# Designing a nanobody against TolA

The target is TolA from Xanthomonadaceae, or possibly one domain of that protein. Its binding site combines a helical face, a neighbouring strand and nearby loops.

Target sequence: MTAAAATAQPTAGQGGTNTDLSAKYAAAIQQKVLAQWVRPPSVPPGQKCSINIRQLPGGTVMEAKVAPGCPYDEAGQRSIEAAVLSAQPLPYRGFESVFQRNLTFVFTPQD

The binder is a nanobody of 113 residues, numbered sequentially rather than by an antibody scheme.

Starting binder: EVQLVESGGGVVQPGGSLRLSCVASRIISRIGTVAWYRQTPGNQRDWLATIFPSGNEFYADSVKGRFTVSRDNAKNTVYLQMNSLRPEDTALYYCRDTERGYWGQGTLVTVSS

Every structure and outcome here is computed, and none is measured.

Initially, the binder's CDR2 loop runs alongside the target strand at Thr104 and Val106 and reaches across to the helix at Ala26 to Gln30. CDR3 and framework residues meet the target around Thr19 to Ala23. Each step alters the current lead, the best design so far, and is compared with it.

## The CDR2 turn and its partners

Step 1. Would the Ser54→Asp/Thr98→Val variant bind more weakly than the starting design, or more strongly?

Prediction: Far more weakly, most likely. Ser54 hydrogen-bonds to target Gln30, and Thr98 in CDR3 rests on target Ala23. The variant has no reliable pose. A new charge near Gln30 or the loss of threonine's hydroxyl could be responsible.

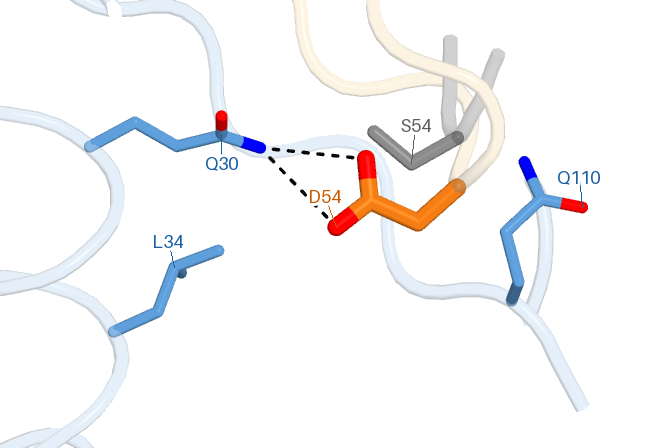
Ser54→Asp is shown with the old side chain in gray, the new in orange, and target Gln30, Leu34 and Gln110 in blue. Throughout, dashed lines are the polar contacts of just the one model drawn; the discussion ignores those that don't recur across predictions.

Step 2. Would Ser54→His/Tyr59→Ile compromise the binder's hold on the target?

Prediction: Unlikely; the hold would probably tighten. Position 54 trades its bond to target Gln30 for a backbone hydrogen bond and packing with target Gln110. Ile59 keeps the backbone pairing with target Thr104 but gives up tyrosine's packing on Thr104 and Val106. Histidine's larger ring may suit the loop around Gln110, though neither change can be credited alone. Both enter the current lead.

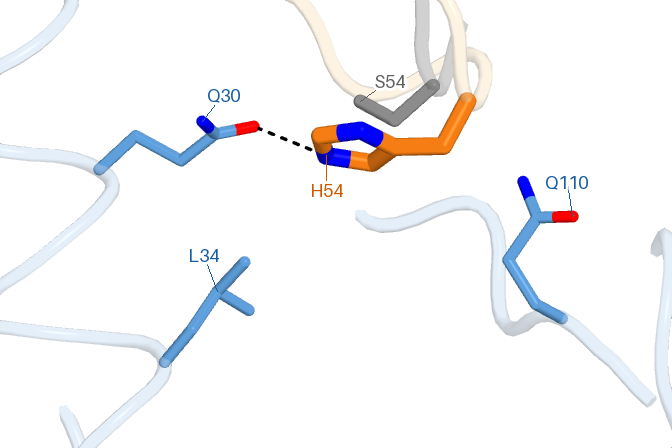
Ser54→His appears beside target Gln30, Leu34 and Gln110.

Step 3. How does Phe52→Leu/Gly55→Pro look for binding?

Prediction: Very poor; binding deteriorates sharply. Phe52 covers target Ala26, Ala27 and Gln30, while the Gly55 backbone hydrogen-bonds to target Thr108. No convincing complex emerges. Leucine lacks the flat ring, and proline restricts the backbone and removes its amide hydrogen, so either could do harm.

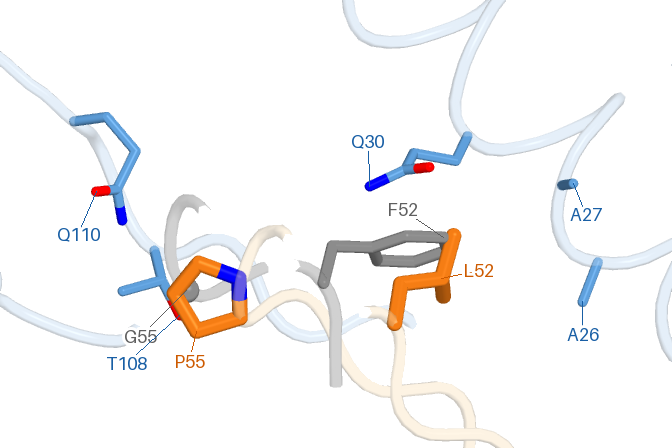
Phe52→Leu/Gly55→Pro is drawn with target Ala26, Ala27, Gln30, Thr108 and Gln110.

## Along the target strand and at the helix end

Step 4. What does Glu57→Asp/Arg96→Ile do to affinity?

Prediction: It lowers it greatly. The binder's Glu57 forms a salt bridge with target Lys48, and its Arg96 forms one with target Asp20. The variant cannot be placed with confidence. Aspartate has less reach and isoleucine has no charge, so both bridges are plausibly at risk.

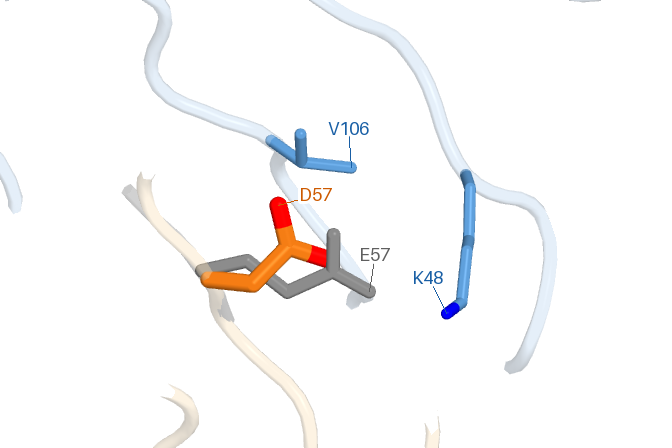
Glu57→Asp is overlaid on the earlier pose near target Lys48 and Val106.

Step 5. Is the effect of Asn56→Thr on affinity positive, negative or null?

Prediction: Strongly negative. Asn56 hydrogen-bonds to target Gln30 and the Thr108 backbone while lying against Phe105. With threonine, the binding mode becomes uncertain. Its short, branched side chain probably cannot link helix and loop as the amide does.

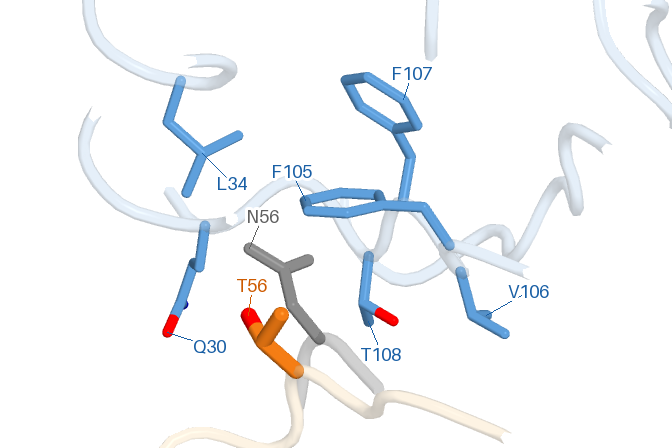
Asn56→Thr is shown among target Gln30, Phe105 and Thr108.

Step 6. Does the Glu57→Ile variant bind more tightly than the current lead?

Prediction: No, less tightly. Isoleucine preserves backbone pairing and packing with target Val106 but loses the salt bridge to Lys48. The pose shifts, and binder His54 gains a hydrogen bond to target Gln110. This apparently does not make up for the missing charge pair.

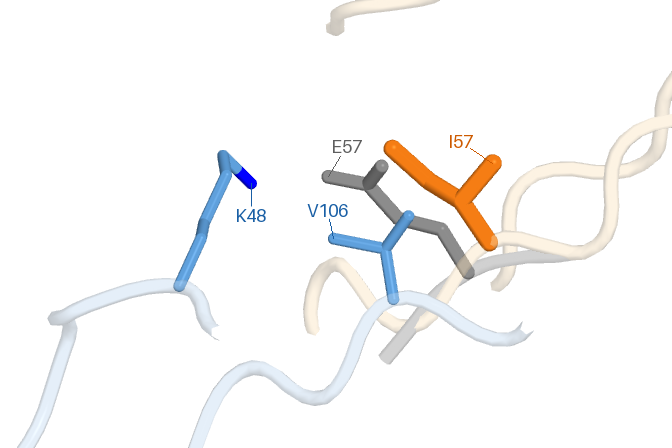
Glu57→Ile sits beside target Lys48 and Val106.

Step 7. Would Ile59→Val weaken binding or strengthen it?

Prediction: Weaken it, most likely. Both residues make the same backbone pairing with target Thr104, so the contacts leave the difference unexplained. Isoleucine's extra carbon might help support the binder's own strand.

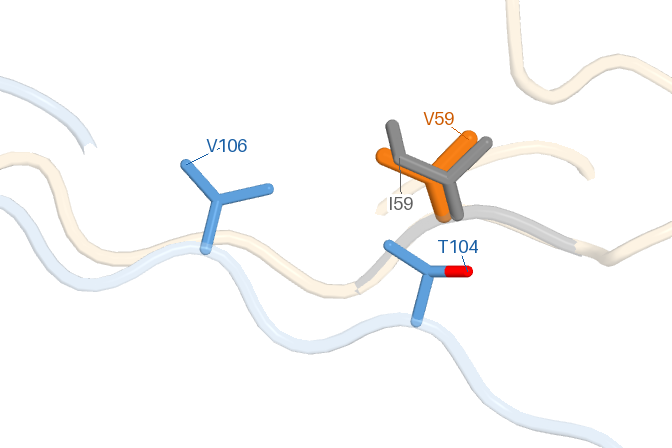
Ile59→Val is drawn next to target Thr104 and Val106.

Step 8. Would Phe52→Glu/Arg96→Phe undermine the binder's grip?

Prediction: Yes, probably severely. The ring over target Ala26 and Ala27 becomes an acid, and the partner of target Asp20 becomes a neutral ring. No dependable pose is found. Each side chain seems mismatched to its surroundings, but their effects cannot be separated.

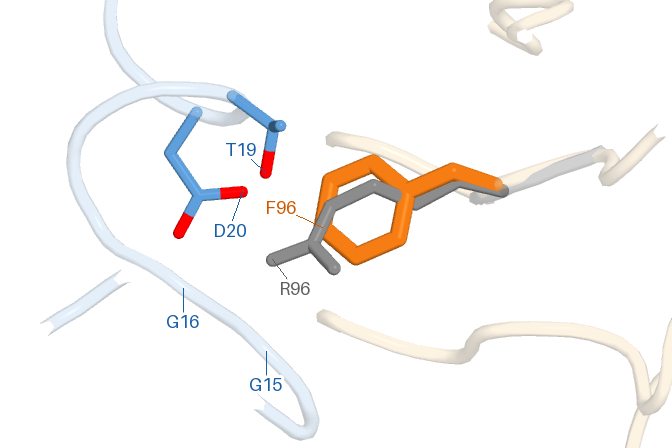
Arg96→Phe is superimposed on the earlier pose near target Thr19 and Asp20.

## Between the target's helix and strand

Step 9. What is the outlook for binding with Gly55→Thr?

Prediction: Poor; binding falls steeply. Glycine meets target Thr108 through its backbone, and the threonine variant has no trustworthy pose. The turn may need glycine's flexibility or its lack of bulk, which would also fit the proline result in step 3.

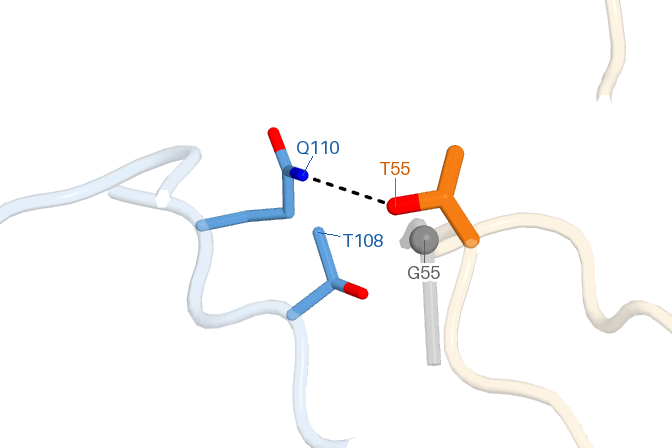
Gly55→Thr appears with target Thr108 and Gln110.

Step 10. What happens to affinity with Phe58→Tyr?

Prediction: It drops a long way. Phe58 nestles among target Ala26, Ile29, Gln30, Leu103 and Phe105. Adding just a hydroxyl leaves the complex unresolved. This mostly nonpolar pocket likely offers the group too little room or no hydrogen-bond partner.

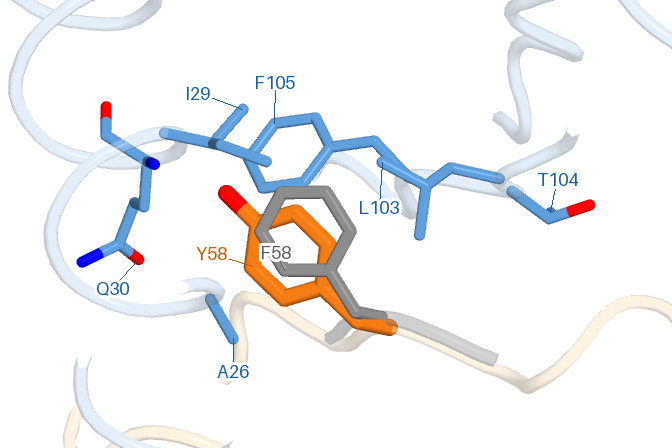
Phe58→Tyr is laid onto the earlier pose among target Ala26, Ile29, Leu103 and Phe105.

Step 11. Does Phe58→Arg/Ile59→Thr have a positive, negative or null effect on affinity?

Prediction: Heavily negative. Arginine replaces the ring in that pocket, and threonine replaces the residue paired with target Thr104. No credible arrangement results. Burying a charge should be costly, though shortening position 59 may contribute, as step 7 suggests.

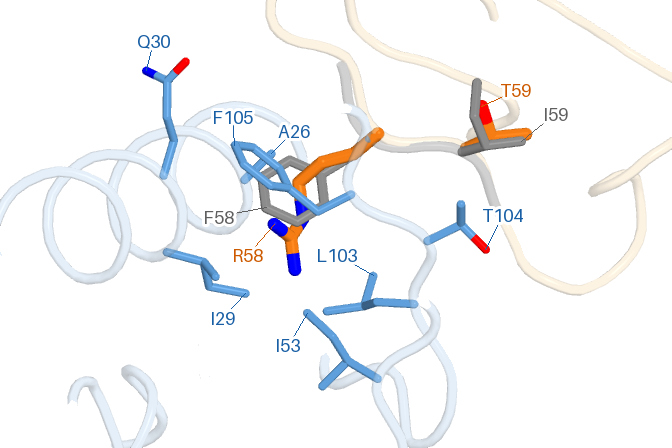
Phe58→Arg/Ile59→Thr is overlaid on the earlier pose near target Ile29, Leu103, Thr104 and Phe105.

Step 12. Does Asn56→Asp give tighter binding than the current lead has?

Prediction: No, much looser. Aspartate resembles asparagine in shape, yet the variant has no well-defined pose. It cannot donate side-chain hydrogen bonds, which the links to target Gln30 and Thr108 may require, and it brings a charge next to Phe105.

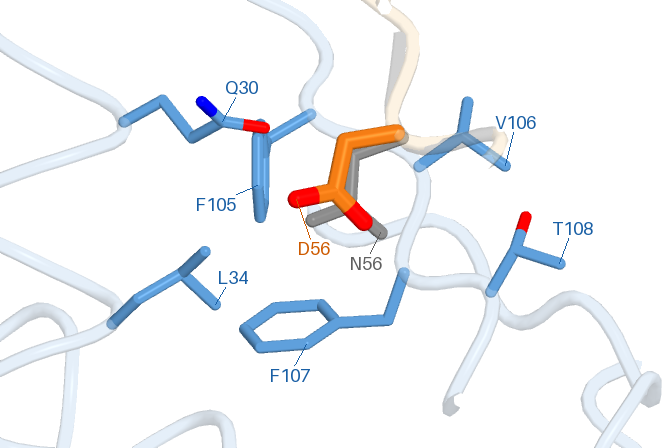
Asn56→Asp is placed on the earlier pose beside target Gln30, Phe105 and Thr108.

Step 13. Would the Asn56→Phe variant be the weaker or the stronger binder?

Prediction: Most likely the weaker, by a wide margin. A ring could in principle pack on target Phe105, but it cannot replace the hydrogen bonds to Gln30 and Thr108, and no reliable pose emerges. Taken with threonine and aspartate, this suggests that both the amide's size and its chemistry matter.

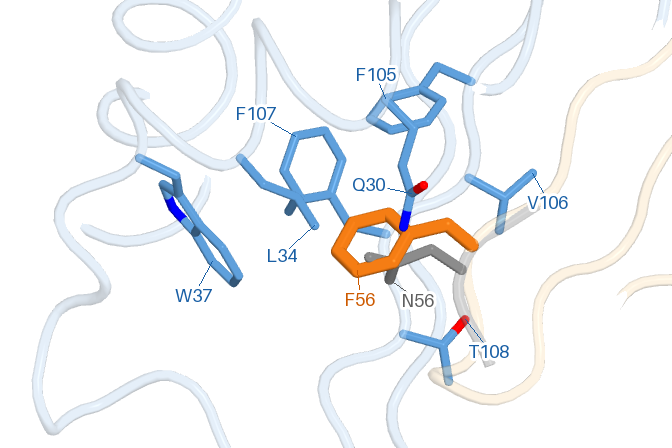
Asn56→Phe is shown with target Gln30, Leu34, Phe105 and Thr108.

## Across the helix face

Step 14. Would Phe52→Glu/His54→Gln loosen the hold on the target?

Prediction: Yes, likely a great deal. An acid replaces the ring covering target Ala26 and Ala27, while glutamine replaces the ring against target Gln110. The variant's placement is uncertain. Glu52 also features in step 8, making it a suspect, but it is never tried alone.

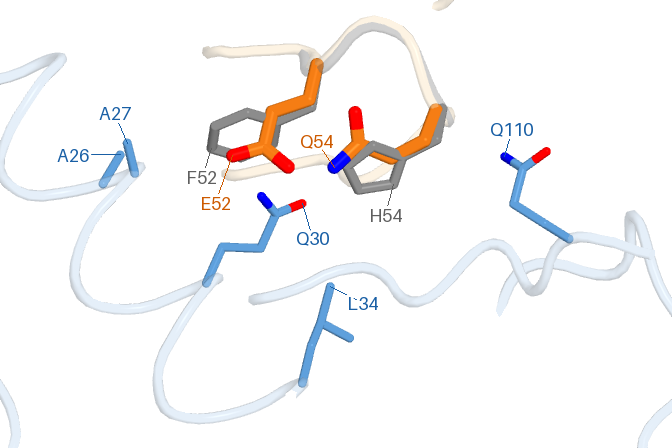
Phe52→Glu/His54→Gln is superimposed on the earlier pose near target Ala26, Ala27, Gln30 and Gln110.

Step 15. How does binding fare with Phe58→Ile?

Prediction: Well; binding improves. Isoleucine still touches target Ala26, Ile29 and Phe105, but no longer Gln30 or Leu103. Elsewhere, binder Trp47 gains packing on target Gln100, and binder Thr50 on target Ala26. A smaller hydrophobic side chain may let the surfaces settle together, consistent with the poor predictions for the larger, more polar tyrosine and arginine. Ile58 joins the current lead.

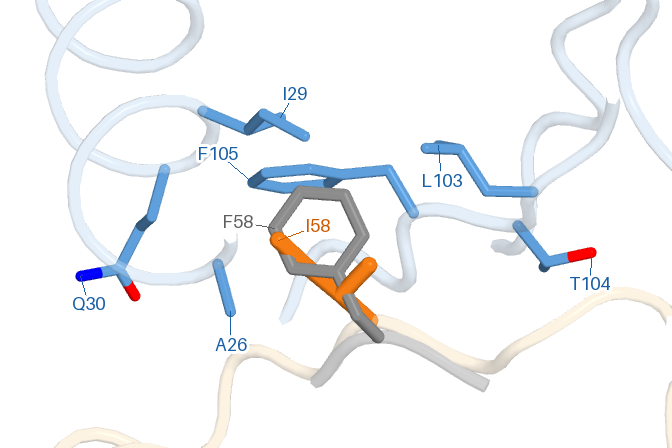
Phe58→Ile is drawn among target Ala26, Ile29, Leu103 and Phe105.

Step 16. What does Phe52→Pro/Thr98→Ile do to affinity for the target?

Prediction: It lowers it substantially. Pro52 keeps contact with target Gln30 but leaves Ala26 and Ala27, while Ile98 touches target Lys24 as well as Ala23. In the shifted pose, binder Trp47 leaves target Gln100 for Ala23 and Ala26, and binder Asn56 meets target Leu34. Hydrogen bonds from binder Tyr37 to target Ser22 and binder Gly55 to target Thr108 disappear. The new packing seems not to repay these losses, though neither change is isolated.

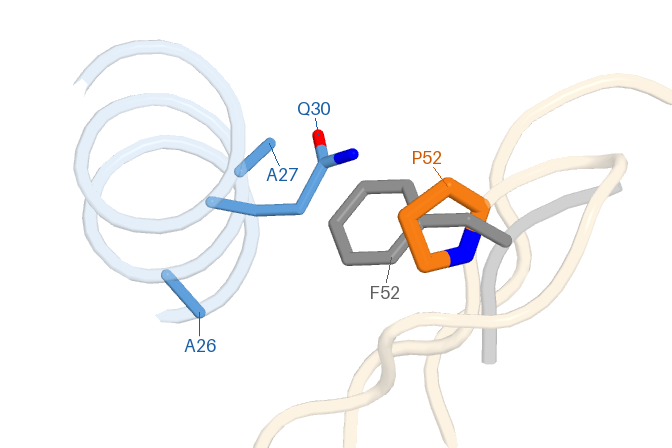
Phe52→Pro appears against target Ala26, Ala27 and Gln30.

## The whole interface

The best design overall comes from step 15 and carries Ser54→His/Phe58→Ile/Tyr59→Ile. Its modelled interface is confident, and it is predicted to bind far better than the start.

Final binder: EVQLVESGGGVVQPGGSLRLSCVASRIISRIGTVAWYRQTPGNQRDWLATIFPHGNEIIADSVKGRFTVSRDNAKNTVYLQMNSLRPEDTALYYCRDTERGYWGQGTLVTVSS

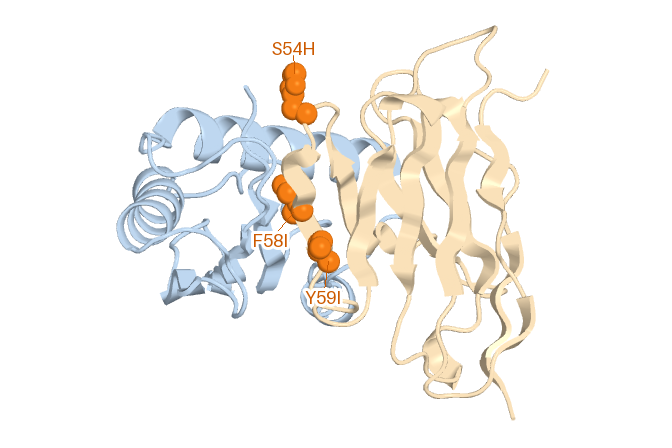
The final complex shows the target in pale blue and the binder in pale orange, with side chains that differ from the start as orange spheres.

The predictions favor a binder whose CDR2 pairs backbone to backbone with target Thr104 and Val106 while filling the space between strand and helix. Position 58 does best with a compact hydrophobic side chain, isoleucine, against target Ala26, Ile29 and Phe105. Position 55 favors glycine, 56 the asparagine amide linking target Gln30 and Thr108, and 57 a glutamate that reaches target Lys48. Isoleucine is preferred to valine at 59.

Support is less direct for binder Phe52 over the helix alanines, His54 at target Gln110, Arg96 at target Asp20 and Thr98 at target Ala23, since these are changed only in pairs. The predictions argue against polar bulk at 58, added side chains at 55, swapping out the amide at 56, and giving up the charge pair at 57.